# Tuning a nanobody against a Salmonella pentapeptide repeat protein

The target is a pentapeptide repeat-containing protein from Salmonella enterica, or possibly one domain of it. The site combines a helix end and its adjoining loop with repeat loops rich in arginine and aspartate.

Target sequence: MNSADLSKILEEHKVWITSMRESGSRANLRDANLRDANLRGANLRDANLRGADLRGANLRDANLRDANLCGANLCGANLRGANLRDANLRDANLCGADLRGANLRDAN

Starting nanobody: QVQLVESGGGLVQAGGSLTLSCVASGRTSSIRNMGWFRQAPGKEREFVAAIDWSDGSTNYADSVKGRFTISRDDAKNTVYLQMNSLKPEETAVYYCAAGGLNYYGGERRYRIYWGQGTQVTVSS

Predicted starting complex, target first:
């Protein structure tokens, strides 16, 4: 996935979150190729990342609260300071991920 | 269940100001955001403003930007809508809304809870 397409998806998602889902659209990144993507500080709250390839992605300080990361591949991802509270991490691959300072309260 | 009670509506002259408030009660831990919608006679309900319950980020309909301000009092589970420079076309019933994530059938689903509405009338 190229960075322009990703940026458009994230902008629509921000509108969706902040408008009580009245406008914009939920980020649908299911099965997306996001290997080595720059997602530092991204607002991915409640985003669909089911099965996404996030190997080596930069998710430092990203907001992933309530995100669906079921089956996502986060191997080697930088998740330092990320907010993963209430995230669905069932079947996610976190081998080698950097989780220092991440908030994992109520993640599963 | 979340219950919402609005107050602060009434009659005001064009150019005037009103503050609406909405108190949430019940299972408020599920709330993720709160906001205001309005419905004029014969029109569909439309989005006015919302505030995120955890980080305080806001969103406004274009028609009210710069004139309306949404805010929150965390201790009271209360959201406010300060409405300045009111126009006659803003006459409507204003509804408080709370959006929450609840488990349903093993999945989390977003649901909006509505208040009863409060009438705002802006006279010319």
């Amino acid at each position: 996935m190229n960075s322009a397409d990703l940026s458009k998806i994230l902008e629509e998602h921000k509108v969706w979150i902040t408008s009580m889902r009245e406008s914009g659209s939920r980020a649908n990144l299911r099965d997306a190729n996001l290997r080595d993507a720059n997602l530092r500080g991204a607002n991915l709250r409640d985003a669909n990342l089911r099965g996404a390839d996030l190997r080596g992605a930069n998710l430092r300080d990203a907001n992933l609260r309530d995100a669906n990361l079921c089956g996502a591949n986060l191997c080697g991802a930088n998740l330092r300071g990320a907010n993963l509270r209430d995230a669905n991490l069932r079947d996610a691959n976190l081998c080698g991920a950097d989780l220092r300072g991440a908030n994992l309260r109520d993640a599963n | 269940q979340v219950q919402l009670v609005e107050s602060g509506g009434g009659l005001v002259q064009a150019g005037g100001s009103l503050t609406l408030s909405c108190v949430a009660s019940g299972r408020t831990s599920s709330i993720r955001n709160m906001g205001w919608f309005r419905q004029a006679p014969g029109k569909e309900r439309e989005f006015v403003a919302a505030i995120d319950w955890s980080d305080g980020s806001t969103n406004y309909a274009d028609s009210v930007k710069g004139r309306f301000t949404i805010s929150r009092d965390d201790a009271k589970n209360t959201v406010y809508l300060q409405m300045n420079s009111l126009k006659p076309e803003e006459t409507a019933v204003y509804y408080c809304a709370a959006g929450g994530l609840n488990y349903y059938g093993g999945e989390r689903r977003y649901r909006i809870y509505w208040g009863q509405g409060t009438q705002v009338t802006v006279s010319s």

All structures and outcomes here come from computer prediction, and none is measured. Residues are numbered sequentially along each chain, not by an antibody scheme. Each mutant is built on the best design so far and compared with it.

## 1. I112Y

The CDR3 swap I112Y is predicted to bind better and is carried forward. Isoleucine only grazes target M20, whereas tyrosine rests against it and hydrogen bonds to its backbone. The gain probably comes from pairing a broad ring with a hydroxyl group.

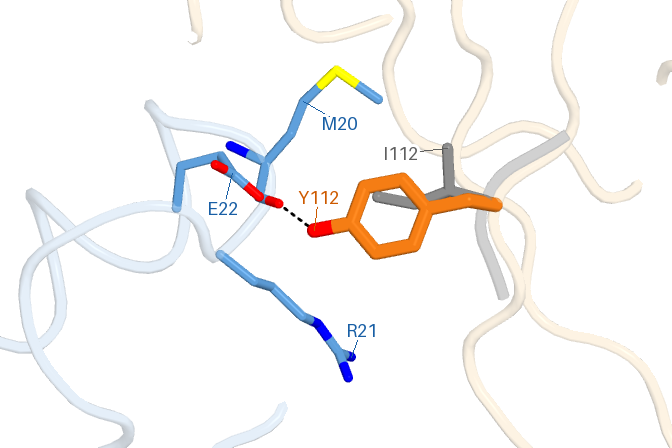
I112Y beside target M20, R21 and E22, with the old side chain gray, the new one orange and target residues blue. Each close-up shows one of several predicted models, with close polar atoms joined by dashes; the description keeps to bonds found in a majority of the models.

## 2. N59Y

N59Y, in CDR2, scores far below the best design so far and is dropped. The asparagine hydrogen bonds to target T18 and lies against T18 and S19. The mutant cannot be placed reliably, so what tyrosine does in this background is unclear.

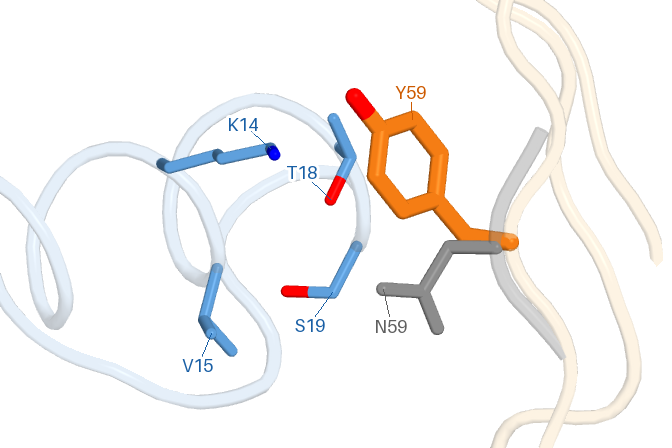
N59Y overlaid on the earlier pose, with target K14, V15, T18 and S19.

## 3. A97T+R108L

The CDR3 pair A97T+R108L underperforms badly in silico and is discarded. Binder A97 just brushes target M20, while binder R108 forms salt bridges with target D66 and D86. Leucine cannot make such bridges, but with two swaps and no dependable model of the complex, neither can be singled out.

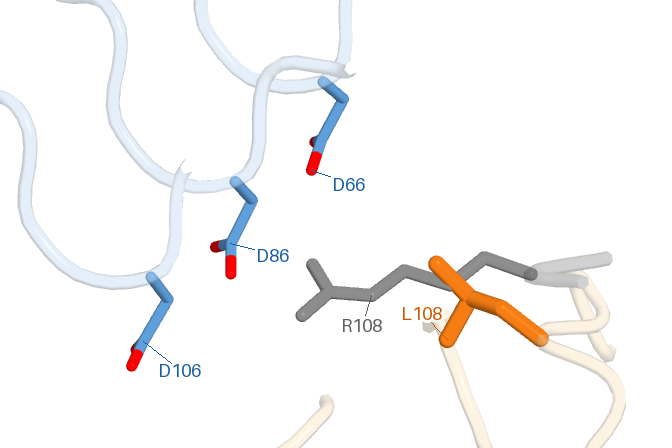
R108L overlaid on the earlier pose, with target D66, D86 and D106.

## 4. N33D

In CDR1, N33D comes out ahead in the prediction and is kept. Aspartate preserves asparagine's contact with target M20 and adds a salt bridge to target R45, suggesting the value of complementary charge at unchanged size. Other contacts shift too: binder R32 meets target R65, binder Y110 meets target M20, and binder N59 leaves target S19.

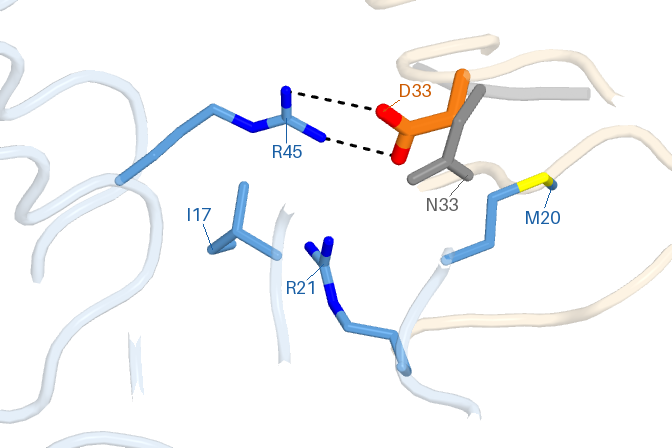
N33D among target I17, M20, R21 and R45.

## 5. Y110M

The CDR3 mutant Y110M is predicted to bind far worse, so tyrosine stays. Its ring lies against target M20 and R21, while the methionine version has no trustworthy placement. A flexible chain may be a poor substitute for that flat surface.

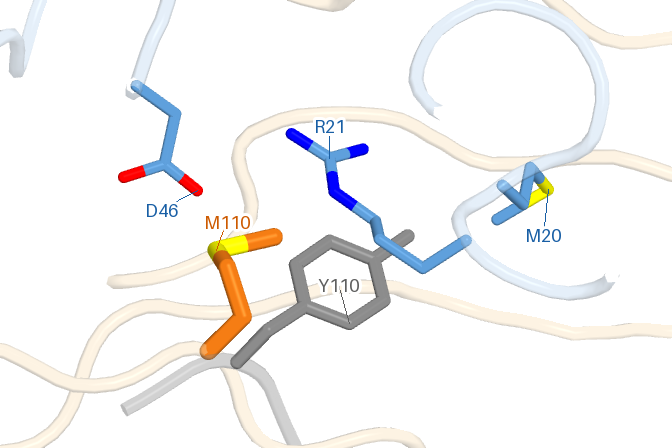
Y110M with target M20, R21 and D46.

## 6. Y103H

Y103H scores about level with the best design so far and is not adopted. Neither ring keeps a steady contact with the target, a reminder that a CDR3 residue need not be part of the interface.

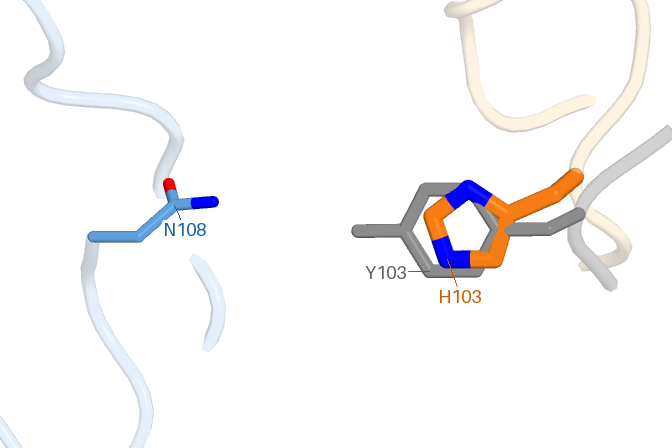
Y103H with target N108.

## 7. R108H+Y110W

Together, the CDR3 swaps R108H+Y110W come out far behind and are set aside. Histidine loses the arginine's salt bridge to target D66 and its hydrogen bond to the backbone of target D86. Tryptophan still touches target R21 but no longer M20. Either swap could be responsible, and new contacts from binder R32 and Y112 evidently do not compensate.

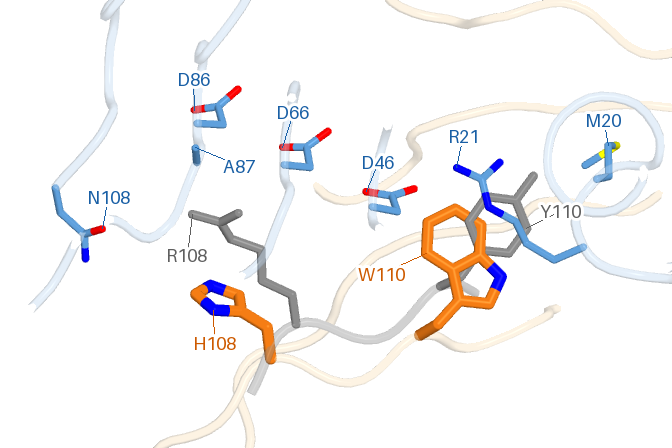
R108H+Y110W with target residues including M20, R21, D66 and D86.

## 8. A97M

A97M, at the base of CDR3, scores far below the best design so far and is dropped. Alanine sits at the edge of contact with target M20. Methionine may be too large for the space, although the mutant's placement is too uncertain to show this.

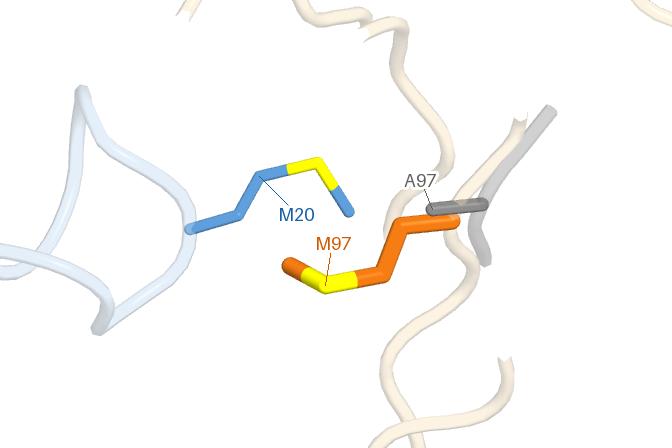
A97M beside target M20.

## 9. M34L+N59Y

M34L+N59Y outperforms the best design so far in silico, and both swaps are carried forward. In CDR1, leucine skims target M20 just as methionine does. In CDR2, tyrosine stays against target T18 but gives up a hydrogen bond to its backbone. Meanwhile, the binder's framework residue F47 gains contact with target M20 and a backbone hydrogen bond to target E22.

N59Y alone fares very poorly in mutant 2, so context matters. The difference could lie in M34L, the earlier N33D, or both.

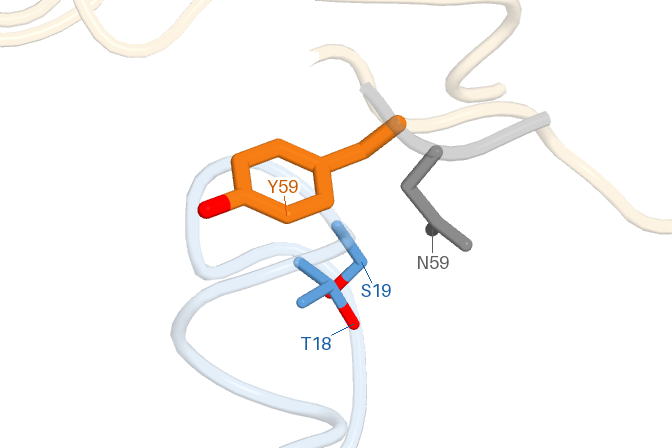
N59Y beside target T18 and S19.

## 10. Y59Q

At the same CDR2 position, Y59Q is predicted to bind much worse, and tyrosine remains. Glutamine still touches target T18, but binder F47 loses both its packing and its backbone hydrogen bond with target E22. In this background, the ring may help seat the neighboring framework.

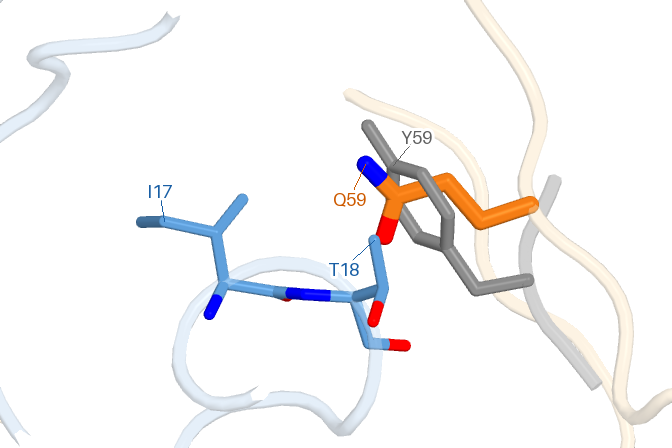
Y59Q beside target I17 and T18.

## 11. S54P

The CDR2 swap S54P scores above the best design so far and is retained. Proline gives up serine's hydrogen bond to target R65 while staying against it, and binder D52 and D55 both gain salt bridges to that arginine. Proline's restricted backbone plausibly shapes the loop so that these acids face the positive charge.

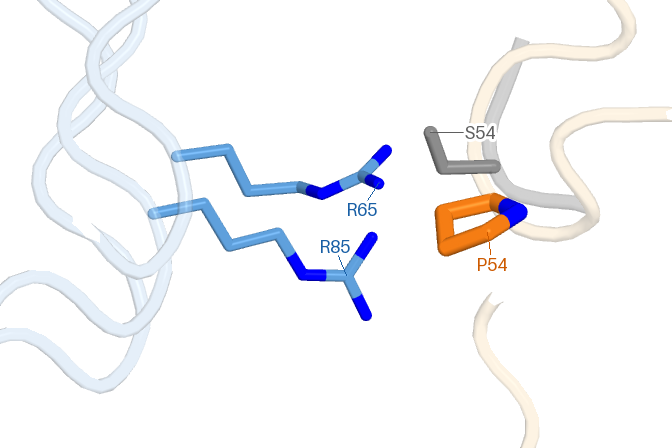
S54P with target R65 and R85.

## 12. Y103H

On the updated design, Y103H again leaves the prediction essentially unchanged and is not kept. As before, neither side chain at this CDR3 position engages the target consistently.

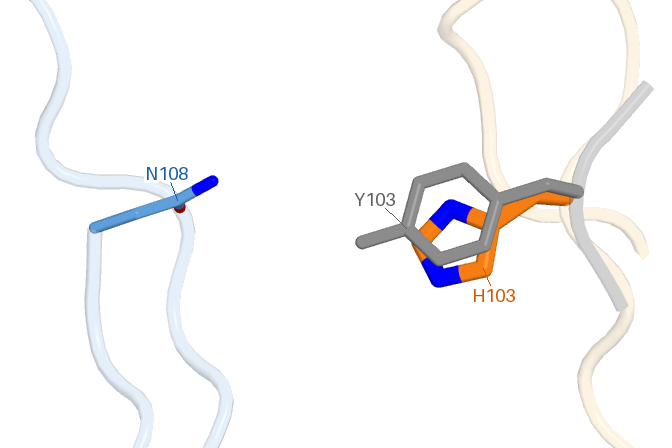
Y103H shown with target N108.

## 13. Y110R

Y110R underperforms by a wide margin in silico and is discarded. The CDR3 tyrosine rests on target R21, so arginine here could bring two positive charges together. That remains an inference, since the mutant settles into no clear binding arrangement.

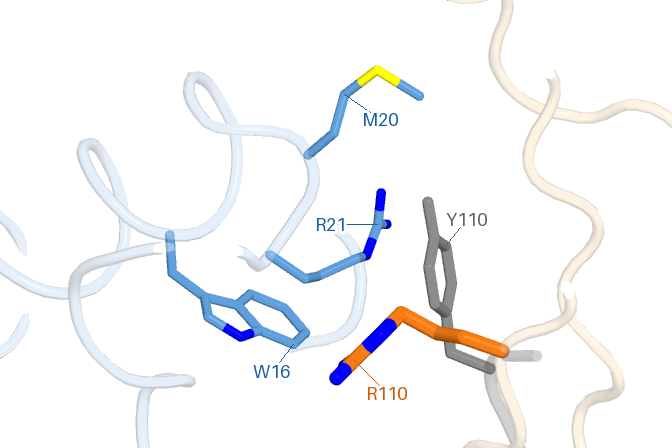
Y110R with target W16, M20 and R21.

## 14. Y103H+Y110R

Combining the CDR3 swaps as Y103H+Y110R also comes out far behind, and neither is adopted. The complex again cannot be modelled reliably. The single mutants point to Y110R, which removes the ring lying on target R21, because Y103H alone makes little difference.

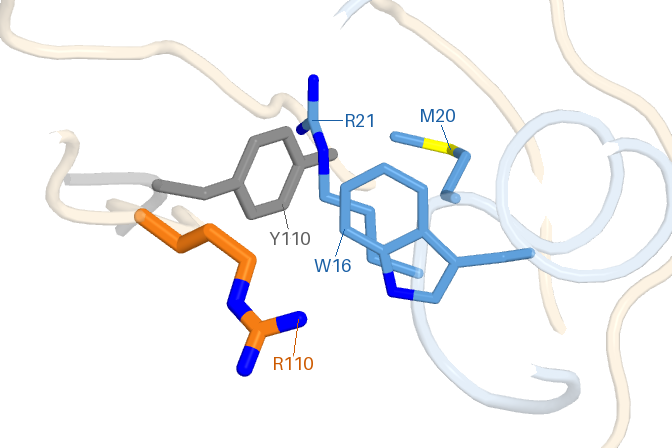
The Y110R swap with target W16, M20 and R21.

## 15. R32Y

With R32Y in CDR1, predicted binding is far worse, so arginine stays. Tyrosine touches and hydrogen bonds to target D66, but forfeits the salt bridges to target D66 and D86. Those bridges appear to outweigh any cost of placing arginine near the like charge of target R65.

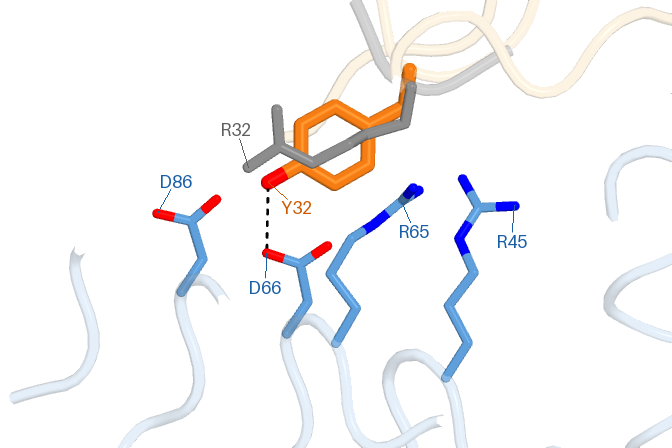
R32Y among target R45, R65, D66 and D86.

## 16. G105N

G105N roughly ties with the best design so far in silico and is left out. Neither glycine nor asparagine makes a lasting target contact from this part of CDR3, which fits the neutral result.

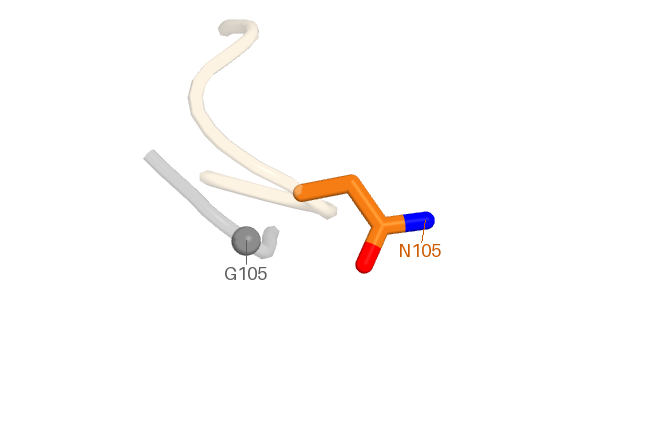
G105N, with no target residue close enough to be drawn.

## 17. P54Y

The CDR2 mutant P54Y scores about the same, so proline is retained. Tyrosine lies against target R85 as well as R65, and binder R32 is no longer close to target R65, yet no advantage follows. Proline's rigidity thus seems not to be the only way to satisfy this position.

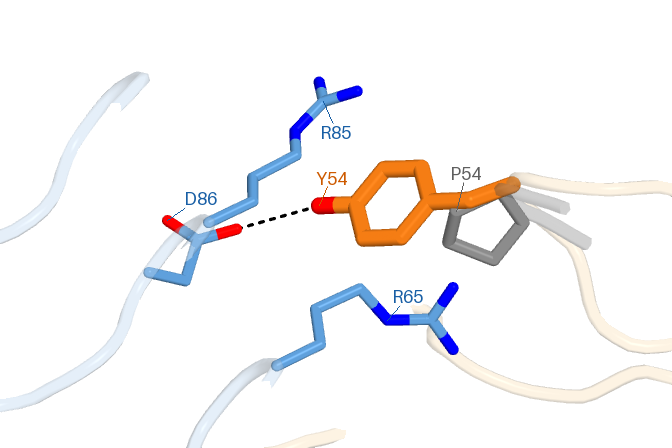
P54Y with target R65, R85 and D86.

## 18. D52Q

D52Q, also in CDR2, comes out behind in the prediction and is dropped. Aspartate forms salt bridges with target R45 and R65, whereas glutamine hydrogen bonds to target R45 and the backbone of target I17. Binder P54 also loses touch with target R65. Neutral hydrogen bonds apparently do not replace a negative charge between two arginines.

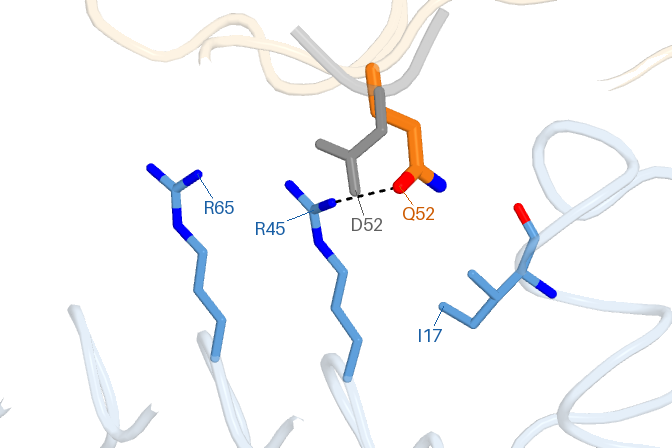
D52Q among target I17, R45 and R65.

## What this target wants from a binder

The best design overall carries N33D+M34L+S54P+N59Y+I112Y. It has a confidently modelled interface and is predicted to bind far better than the starting nanobody.

Final sequence: QVQLVESGGGLVQAGGSLTLSCVASGRTSSIRDLGWFRQAPGKEREFVAAIDWPDGSTYYADSVKGRFTISRDDAKNTVYLQMNSLKPEETAVYYCAAGGLNYYGGERRYRYYWGQGTQVTVSS

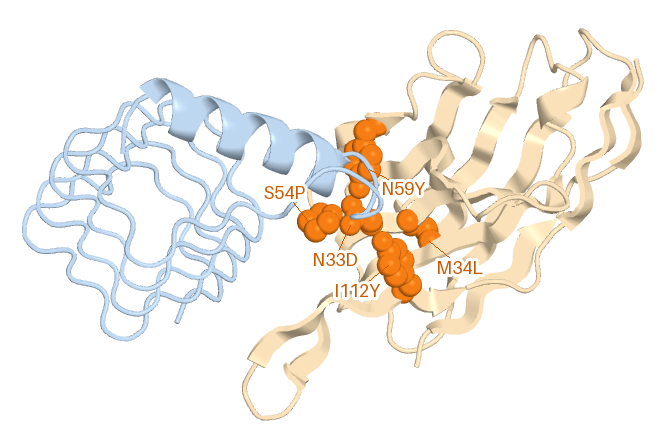
The final complex, with the target pale blue, the binder pale orange and side chains that differ from the start as orange spheres.

Along target T18 to E22, the predictions favor aromatic surfaces. Binder F37, F47 and Y112 surround target M20 together with the small A50, and Y112 also hydrogen bonds to the target backbone. Binder Y110 covers target R21. Binder Y59 suits target T18, though it is favored only in designs that also carry D33 and L34.

Across the repeats, the predictions favor complementary charges: binder D33, D52 and D55 facing target R45 and R65, and binder R32 and R108 facing target D66 and D86. Binder position 54 accepts proline or tyrosine against target R65, while the swaps tried at binder positions 103 and 105 change little.

In the binder, the predictions argue against neutralizing R32 or D52, replacing Y110 with methionine or arginine, exchanging Y59 for glutamine, or enlarging A97 to methionine. Keeping R108 also looks prudent, although it is only ever changed alongside another residue.